A tyrosine sits almost at the C-terminal end of our target, a bacterial zinc ribbon domain-containing protein, on a helical surface rich in aspartate and glutamate. Our binder is a nanobody directed at that surface. All structures and outcomes here are computed rather than measured, so real binding may differ.

The target sequence: MRGRMLPCERCGRMVTIRSKGLCPACRAKELPPKERAAIRVKAKPKGKSLAVFFGAHVARLSMTRRSATGAYIPCPGVSNICHLYPKRKYKSVAEDNDNIIYLTADEHTRFDYLLDTMDFDRLLEEFGDTWLLVAKKMRDLAPRVEEAGKLKTRLLSWIEENKDYF

The starting nanobody: QVQLVEYGGGSVQAGGYLRLSCVASGSVSKIFSGGWYRQAPGKERELVASIRNARRTNYADSVKGRFTISRDNAKNTVYLQMNSLKPEDTAVYYCAAKFPGGGGLEYWGQGTQVTVSS

The predicted pose of the binder on its target:
């Protein structure tokens, strides 16, 4: 469920997630250096919940504030952490760091729609090189995806048909 | 700055052939879709042939079986092979292209004249 946007008490940016009234970037600046170093540790989930997994990715995104397309993300939140293989169907990779890309909220919504409809040509048209990168990541991840589905088969076929773009 | 430049136009006798080239240059990725359009004097510009992605082609009925659109991604070039030319094929031929990530923006060349004599 998408949280309501509220202003960060330090910077004023509208965000969906706050900690102690602050967006993730402002909250990170208030942590002691030792705790900041711990945040920079690999975004490997503890393996106990999706919330810990998402939090690590939000923290990592807060360091760059850039979507995979280069677009600026002023206050990173869960809406910016995009699963390549959707987490509800593909639970075997739901907490796999290789199954994640960072997008703006609008990009994420559009990406999910086009991927759900398997409109890979439109993904190439609208996302360009970002889609080519994502397609390669999904191909490389496919052997670890345990769930049955047409997405793997259709994607691999599309990659072969369009191999000149790679 | 994307530029499309058409090559290969000229004058030929009916029944002859020409090969048009459209070369994309500038800070560009490989062409996502390419097309050839033509405009004869006093007529509206019409689609002649298009190619999308790697291989999805479409042709105007008047040129099917005579014209072939193709591409060479290594050269970022779209071709139009025009066989069995007829006087009614006389027109200015324009190249148009879209690129991945461009949000539907279409670029156009300046055009090249094709004249087919009886």
């Amino acid at each position: 469920m998408r949280g309501r946007m509220l202003p960060c008490e330090r910077c004023g940016r509208m965000v969906t997630i706050r900690s102690k009234g602050l967006c993730p970037a402002c909250r990170a600046k208030e942590l002691p250096p030792k705790e900041r170093a711990a945040i920079r540790v690999k975004a490997k989930p503890k393996g106990k919940s999706l919330a810990v997994f998402f939090g690590a990715h939000v923290a990592r995104l807060s360091m760059t504030r850039r979507s995979a397309t280069g677009a600026y993300i002023p206050c990173p939140g869960v809406s910016n952490i995009c699963h390549l293989y959707p987490k509800r169907k593909y639970k075997s990779v739901a907490e796999d760091n290789d199954n994640i890309i960072y997008l703006t909220a609008d990009e994420h919504t559009r990406f999910d729609y086009l991927l759900d409809t398997m409109d890979f040509d439109r993904l190439l048209e609208e996302f360009g090189d970002t889609w080519l990168l994502v397609a390669k990541k999904m191909r490389d991840l496919a052997p670890r995806v345990e769930e049955a589905g047409k997405l793997k088969t259709r994607l691999l076929s599309w990659i072969e048909e369009n191999k000149d773009y790679f | 700055q994307v530029q499309l430049v058409e090559y290969g136009g000229g004058s030929v006798q009916a029944g002859g052939y020409l090969r048009l080239s459209c070369v994309a240059s500038g800070s560009v990725s490989k062409i996502f879709s390419g097309g050839w359009y033509r405009q004869a004097p006093g007529k509206e510009r019409e689609l002649v042939a298009s190619i999308r992605n790697a291989r999805r082609t479409n042709y105007a009925d008047s040129v099917k079986g005579r014209f072939t659109i193709s591409r060479d991604n290594a050269k970022n070039t779209v071709y139009l092979q025009m066989n069995s030319l007829k006087p009614e094929d006389t027109a200015v031929y324009y190249c148009a292209a879209k690129f991945p990530g461009g949000g539907g923006l279409e670029y156009w060349g300046q055009g090249t004249q094709v004249t087919v004599s009886s």

Numbering runs sequentially along each chain, with no antibody scheme, and our tyrosine is Y165. At the start, the binder's K30 rests against it, while R71 and the backbone of I31 hydrogen-bond to it. Nearby, the binder's F32, N53, P100 and G101 meet a target patch formed by D121, L124 and E125. Each edit is made in the binder, on the best design so far, which we call the template.

Problem: If we make F32->R, do we lose affinity?

Solution: Yes, predicted affinity falls. In CDR1, F32 lies against the target's D121, L124 and E125. Arginine might seem a natural partner for those acids, but this design has no reliably modelled pose. Perhaps a charged group makes a poor cover for the leucine. We keep F32.

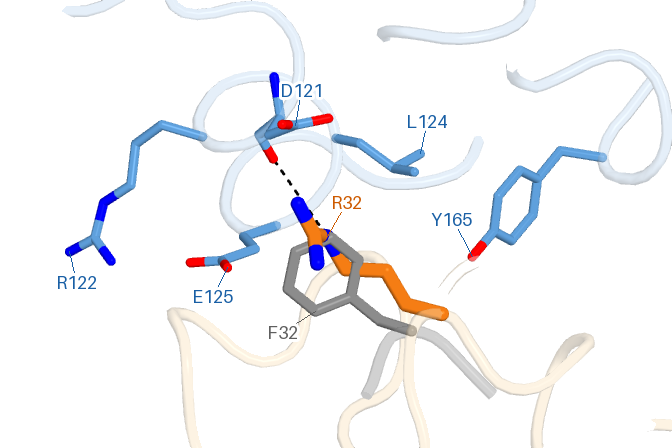
F32->R, with the old side chain in gray, the new one in orange, and target residues D121, R122, L124, E125 and Y165 in blue. These views use one predicted model apiece and draw its polar contacts as dashes; only those that persist from model to model count as bonds in the text.

Problem: Is the R56->H design worth pursuing for binding?

Solution: Not for binding, which is predicted to stay about the same. Either residue at this CDR2 position only grazes the target's D121. The binder's neighbouring R55 gains a salt bridge to D121 without evident benefit, so the template stands.

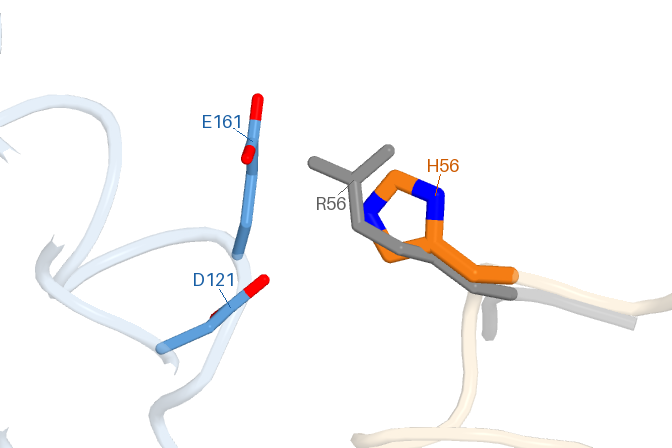
R56->H with target residues D121 and E161.

Problem: I'm tempted to drop I31->T from the panel. Would that mean missing a better binder?

Solution: No, drop it; computed binding declines. I31 in CDR1 bonds to the target's Y165 through its backbone, which threonine could also offer, yet no dependable pose emerges. The isoleucine side chain may help hold the loop in shape, and we retain it.

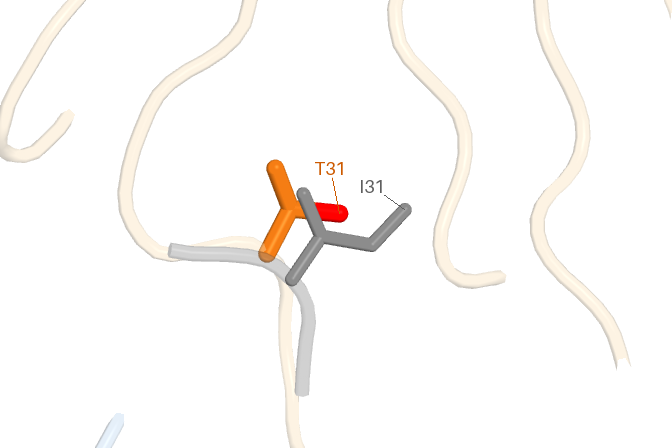
I31->T, with no target residue close enough to be drawn.

Problem: Does F32->M do anything to binding at all?

Solution: Yes, it strengthens predicted binding. Methionine touches the same target residues as phenylalanine, D121, L124 and E125, so the contacts alone do not explain the gain. A flexible nonpolar chain plausibly fits this helix better than a rigid ring. This design becomes the template.

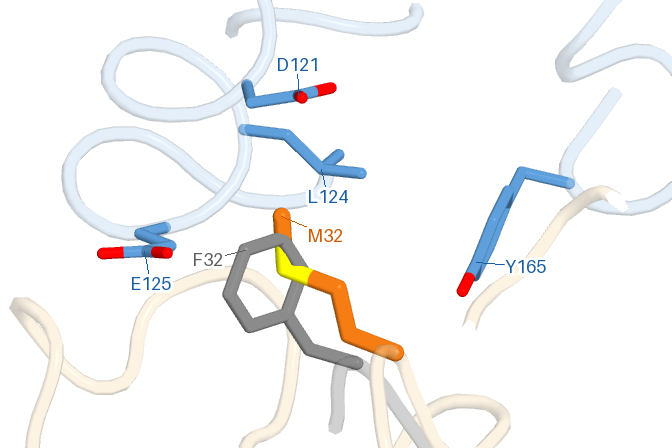
F32->M with target residues D121, L124, E125 and Y165.

Problem: Is G101->R likely to strengthen binding?

Solution: No, it is expected to weaken it greatly. G101 in CDR3 forms backbone-to-backbone hydrogen bonds with the target's L124 and E125, whereas the arginine design cannot be placed with any certainty. Glycine permits a close approach and unusual backbone angles, and this loop may need both. G101 stays.

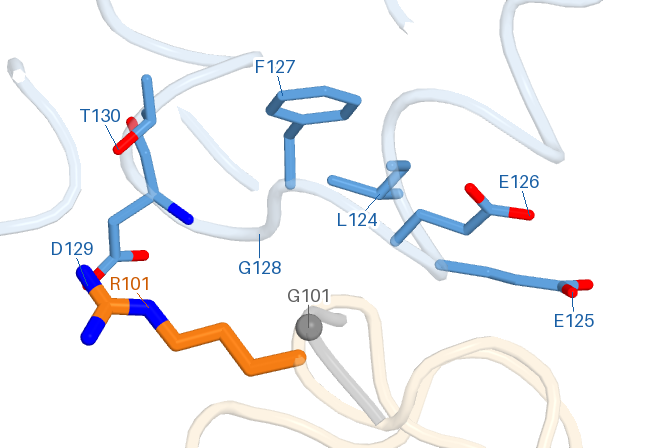
G101->R laid onto the earlier design's pose, with target residues L124 through T130.

Problem: If we make P100->I, does it cost us affinity?

Solution: No, we gain a great deal of predicted affinity. Proline at this CDR3 position contacts the target's L124 and Y165. Isoleucine keeps both and reaches G128, while the binder's K30 gains a salt bridge to the target's D129. The branched hydrocarbon probably fills this nonpolar patch more fully. We carry I100 forward with M32.

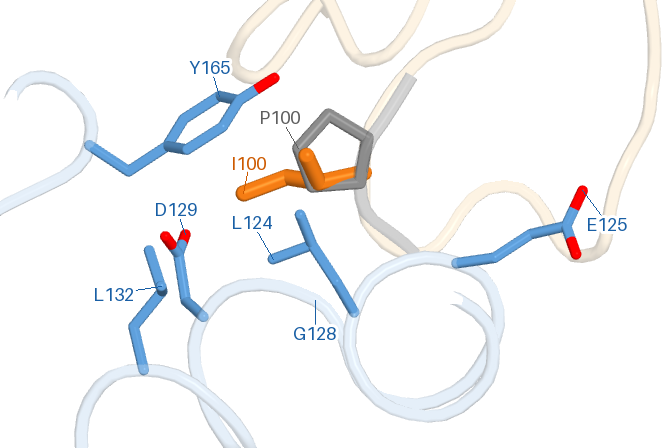
P100->I with target residues including L124, G128, D129 and Y165.

Problem: Is N53->Y worth pursuing for binding?

Solution: No, it is predicted to bind worse. In this template, N53 in CDR2 only brushes the target's D121, N162 and Y165. Tyrosine hydrogen-bonds to D121 and presses against both it and Y165, while the binder's A54 and R55 gain contacts with the target's E161 and D164, respectively. However, the binder's M32 loses its packing against D121. The ring may disturb the surrounding fit despite the added contacts. We keep N53.

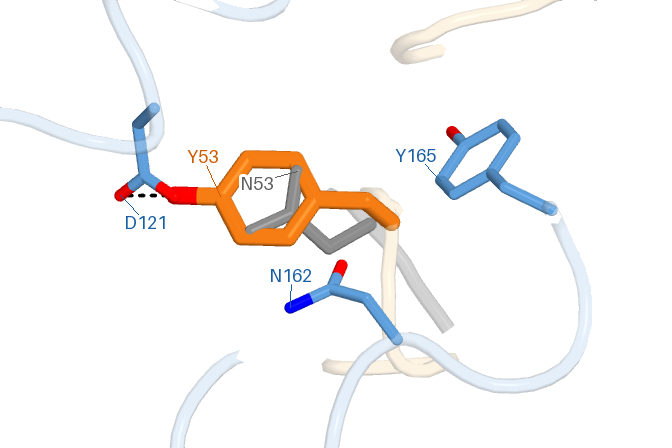
N53->Y with target residues D121, N162 and Y165.

Problem: Suppose I drop G101->K from the panel. Am I missing a better binder?

Solution: No, modelled binding declines sharply. Lysine keeps the backbone bond to the target's E125 and adds packing against F127 and G128, and the binder's R71 settles against Y165. But the backbone bond to L124 disappears, as do those from the binder's G102 and G103 to E125. Making room for a side chain seems to spoil the loop's backbone pairing. The template is unchanged.

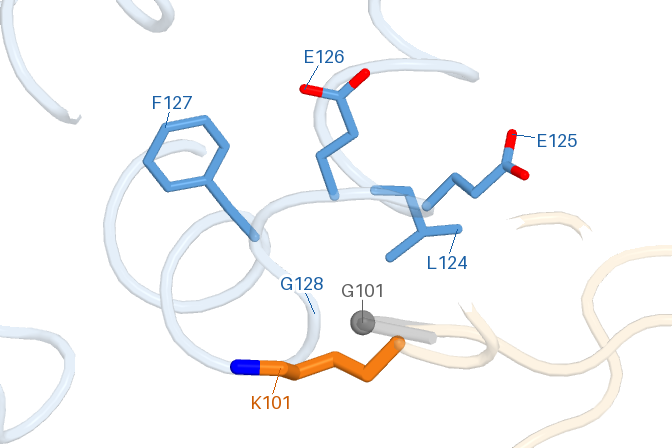
G101->K with target residues L124 through G128.

Problem: Does A54->D have any effect on binding?

Solution: Yes, it greatly strengthens computed binding. A54 in CDR2 hardly reaches the target's D164. Aspartate lies against the target's E161, a pairing of like charges that we would normally avoid. But look at its neighbours in the binder: N53 now packs against the target's L124 and Y165, and R55 forms a salt bridge with D164. A better-seated loop may outweigh the repulsion. D54 joins M32 and I100 in the template.

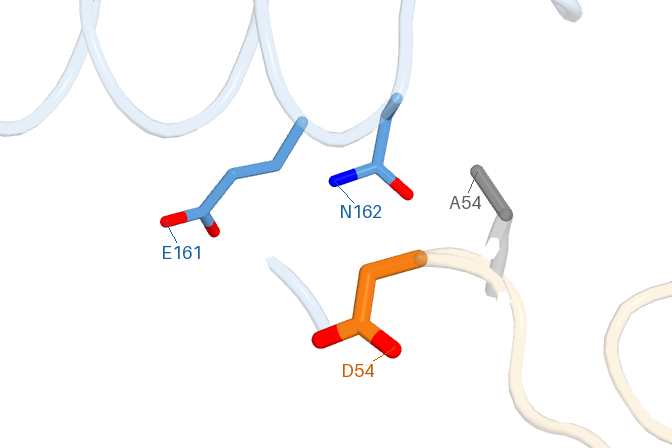
A54->D, with the old binder laid onto the new pose, beside target residues E161 and N162.

Problem: Is I100->T likely to strengthen binding?

Solution: No, the prediction is weaker binding. Isoleucine spans the target's L124, G128, D129 and Y165, while threonine keeps only L124 and Y165. The binder's N53 also loses its packing against L124, and D54 against E161. Like the comparison with proline, this suggests that nonpolar reach matters here. I100 remains.

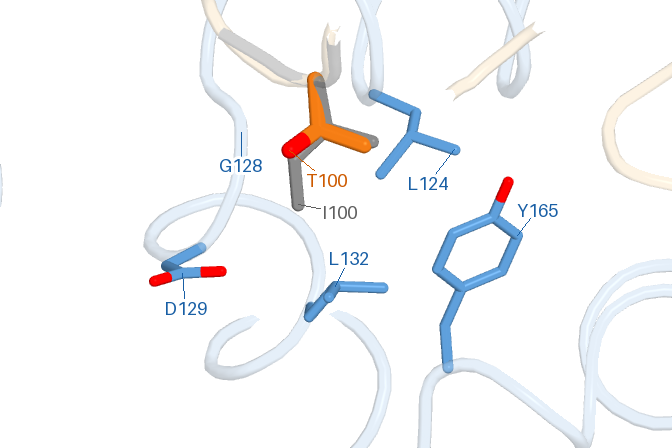
I100->T with target residues L124, G128, D129, L132 and Y165.

Problem: If we make Y107->W, do we lose affinity?

Solution: No, predicted affinity is kept. Neither ring makes lasting contact with the target from this CDR3 position, so the larger one presumably has nothing to grip. The template keeps Y107.

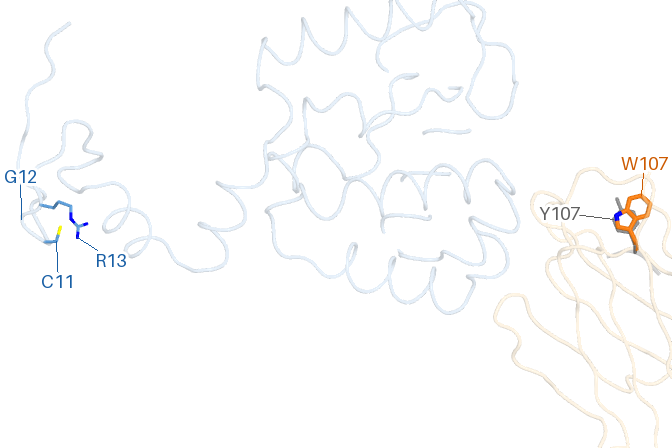
Y107->W with target residues C11, G12 and R13.

Problem: Is the Y107->R design worth pursuing?

Solution: Not for binding, which is essentially unchanged in the prediction. Arginine, like tyrosine, finds no consistent partner on the target. Positive charge placed away from the acidic site appears to add nothing, and we leave the template alone.

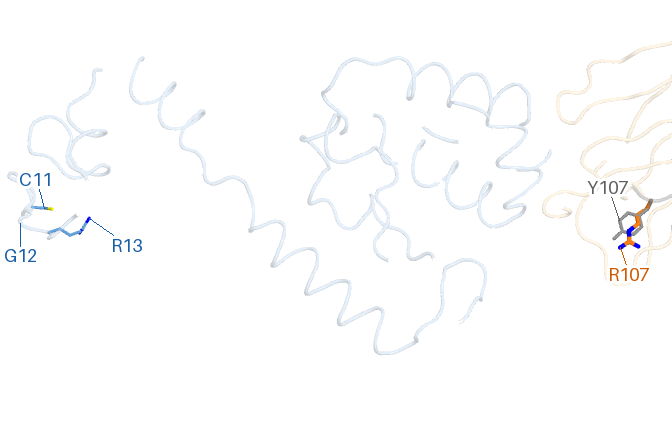
Y107->R with target residues C11, G12 and R13.

Problem: I'm tempted to leave out G101->L. Would I miss a better binder?

Solution: No, expected binding falls steeply. The pose shifts, and in place of glycine's backbone bonds to the target's L124 and E125, leucine merely skims its D106 and E107. The binder also loses the K30 salt bridge and packing by N53 and D54. Since leucine fares badly along with arginine and lysine, the likely trouble is side-chain bulk or lost flexibility rather than charge. We keep glycine.

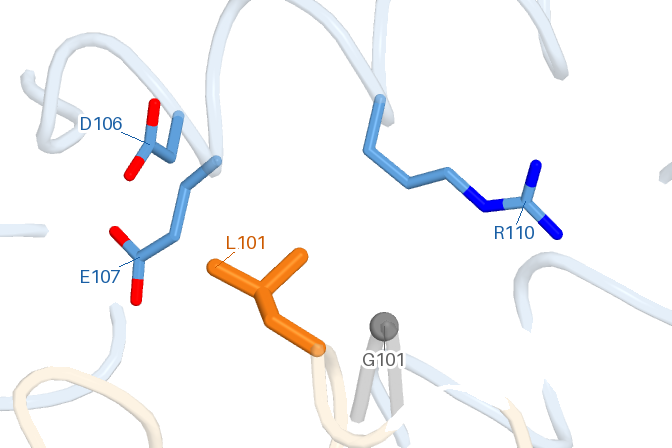
G101->L, with the old binder laid onto the new pose, beside target residues D106, E107 and R110.

Problem: Does M32->Y do anything to binding?

Solution: Yes, it weakens predicted binding. Tyrosine preserves methionine's contacts and adds a hydrogen bond to the backbone of the target's D121. Meanwhile, the binder's K30 trades its salt bridge with D129 for a hydrogen bond to the Y165 backbone. That trade may be costly, and both rings tried here seem to fit less well than methionine. M32 stays.

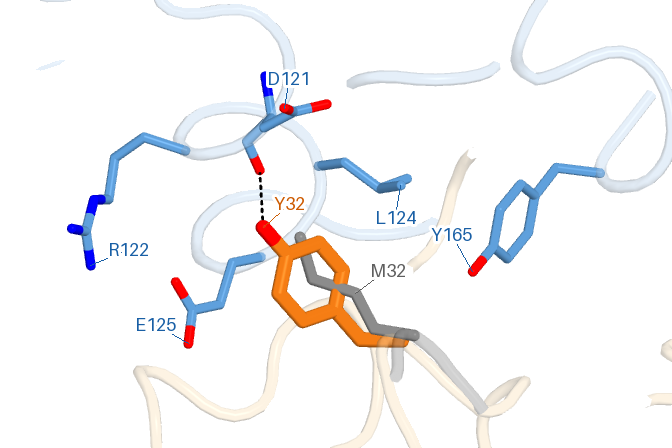
M32->Y with target residues D121, R122, L124, E125 and Y165.

Problem: Is F99->Y likely to strengthen binding?

Solution: No, it is predicted to weaken it severely. Either ring at this CDR3 position makes only glancing contact with the target's E125, so direct contacts do not explain the result. Elsewhere, the binder loses the K30 salt bridge to D129, N53 packing against L124, and the G104 backbone bond to E125. The added hydroxyl may unsettle how CDR3 sits. We keep F99.

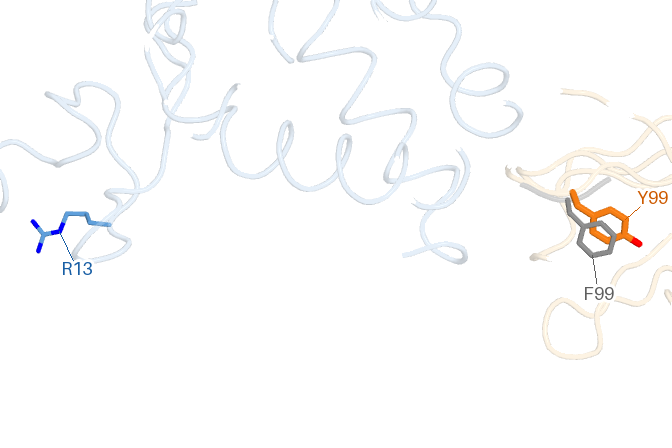
F99->Y with target residue R13.

The best design overall is F32->M/A54->D/P100->I. It is predicted to bind far better than the start, and its interface is modelled with confidence.

Its sequence: QVQLVEYGGGSVQAGGYLRLSCVASGSVSKIMSGGWYRQAPGKERELVASIRNDRRTNYADSVKGRFTISRDNAKNTVYLQMNSLKPEDTAVYYCAAKFIGGGGLEYWGQGTQVTVSS

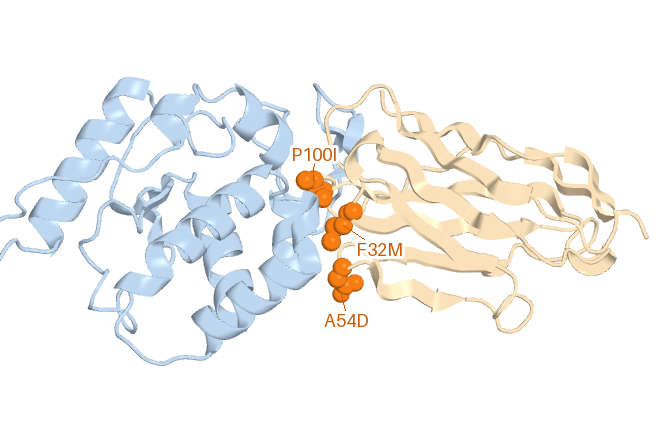
The whole final complex, with the target in pale blue, the binder in pale orange, and the side chains of F32->M/A54->D/P100->I as orange spheres.

So what does this target want from a binder? The predictions favor nonpolar cover around its L124 and Y165, supplied by a flexible methionine at binder position 32 and a branched isoleucine at 100. They favor glycine at 101, so that the binder's G101 through G104 can bond to the target's E125 through their backbone, while I31, M32 and R71 hydrogen-bond to Y165.

Around that core, the binder's K30, R52 and R55 form modelled salt bridges with the target's D129, D121 and D164, respectively. A compact asparagine is favored at binder position 53, where it bonds to the target's D121 and N162, and aspartate is favored at 54 despite the nearby acid.

The predictions argue against arginine or a ring at 32, threonine at 31 or 100, tyrosine at 53, and especially tyrosine at 99 or a bulky residue at 101. The edits tried at 56 and 107 make little difference.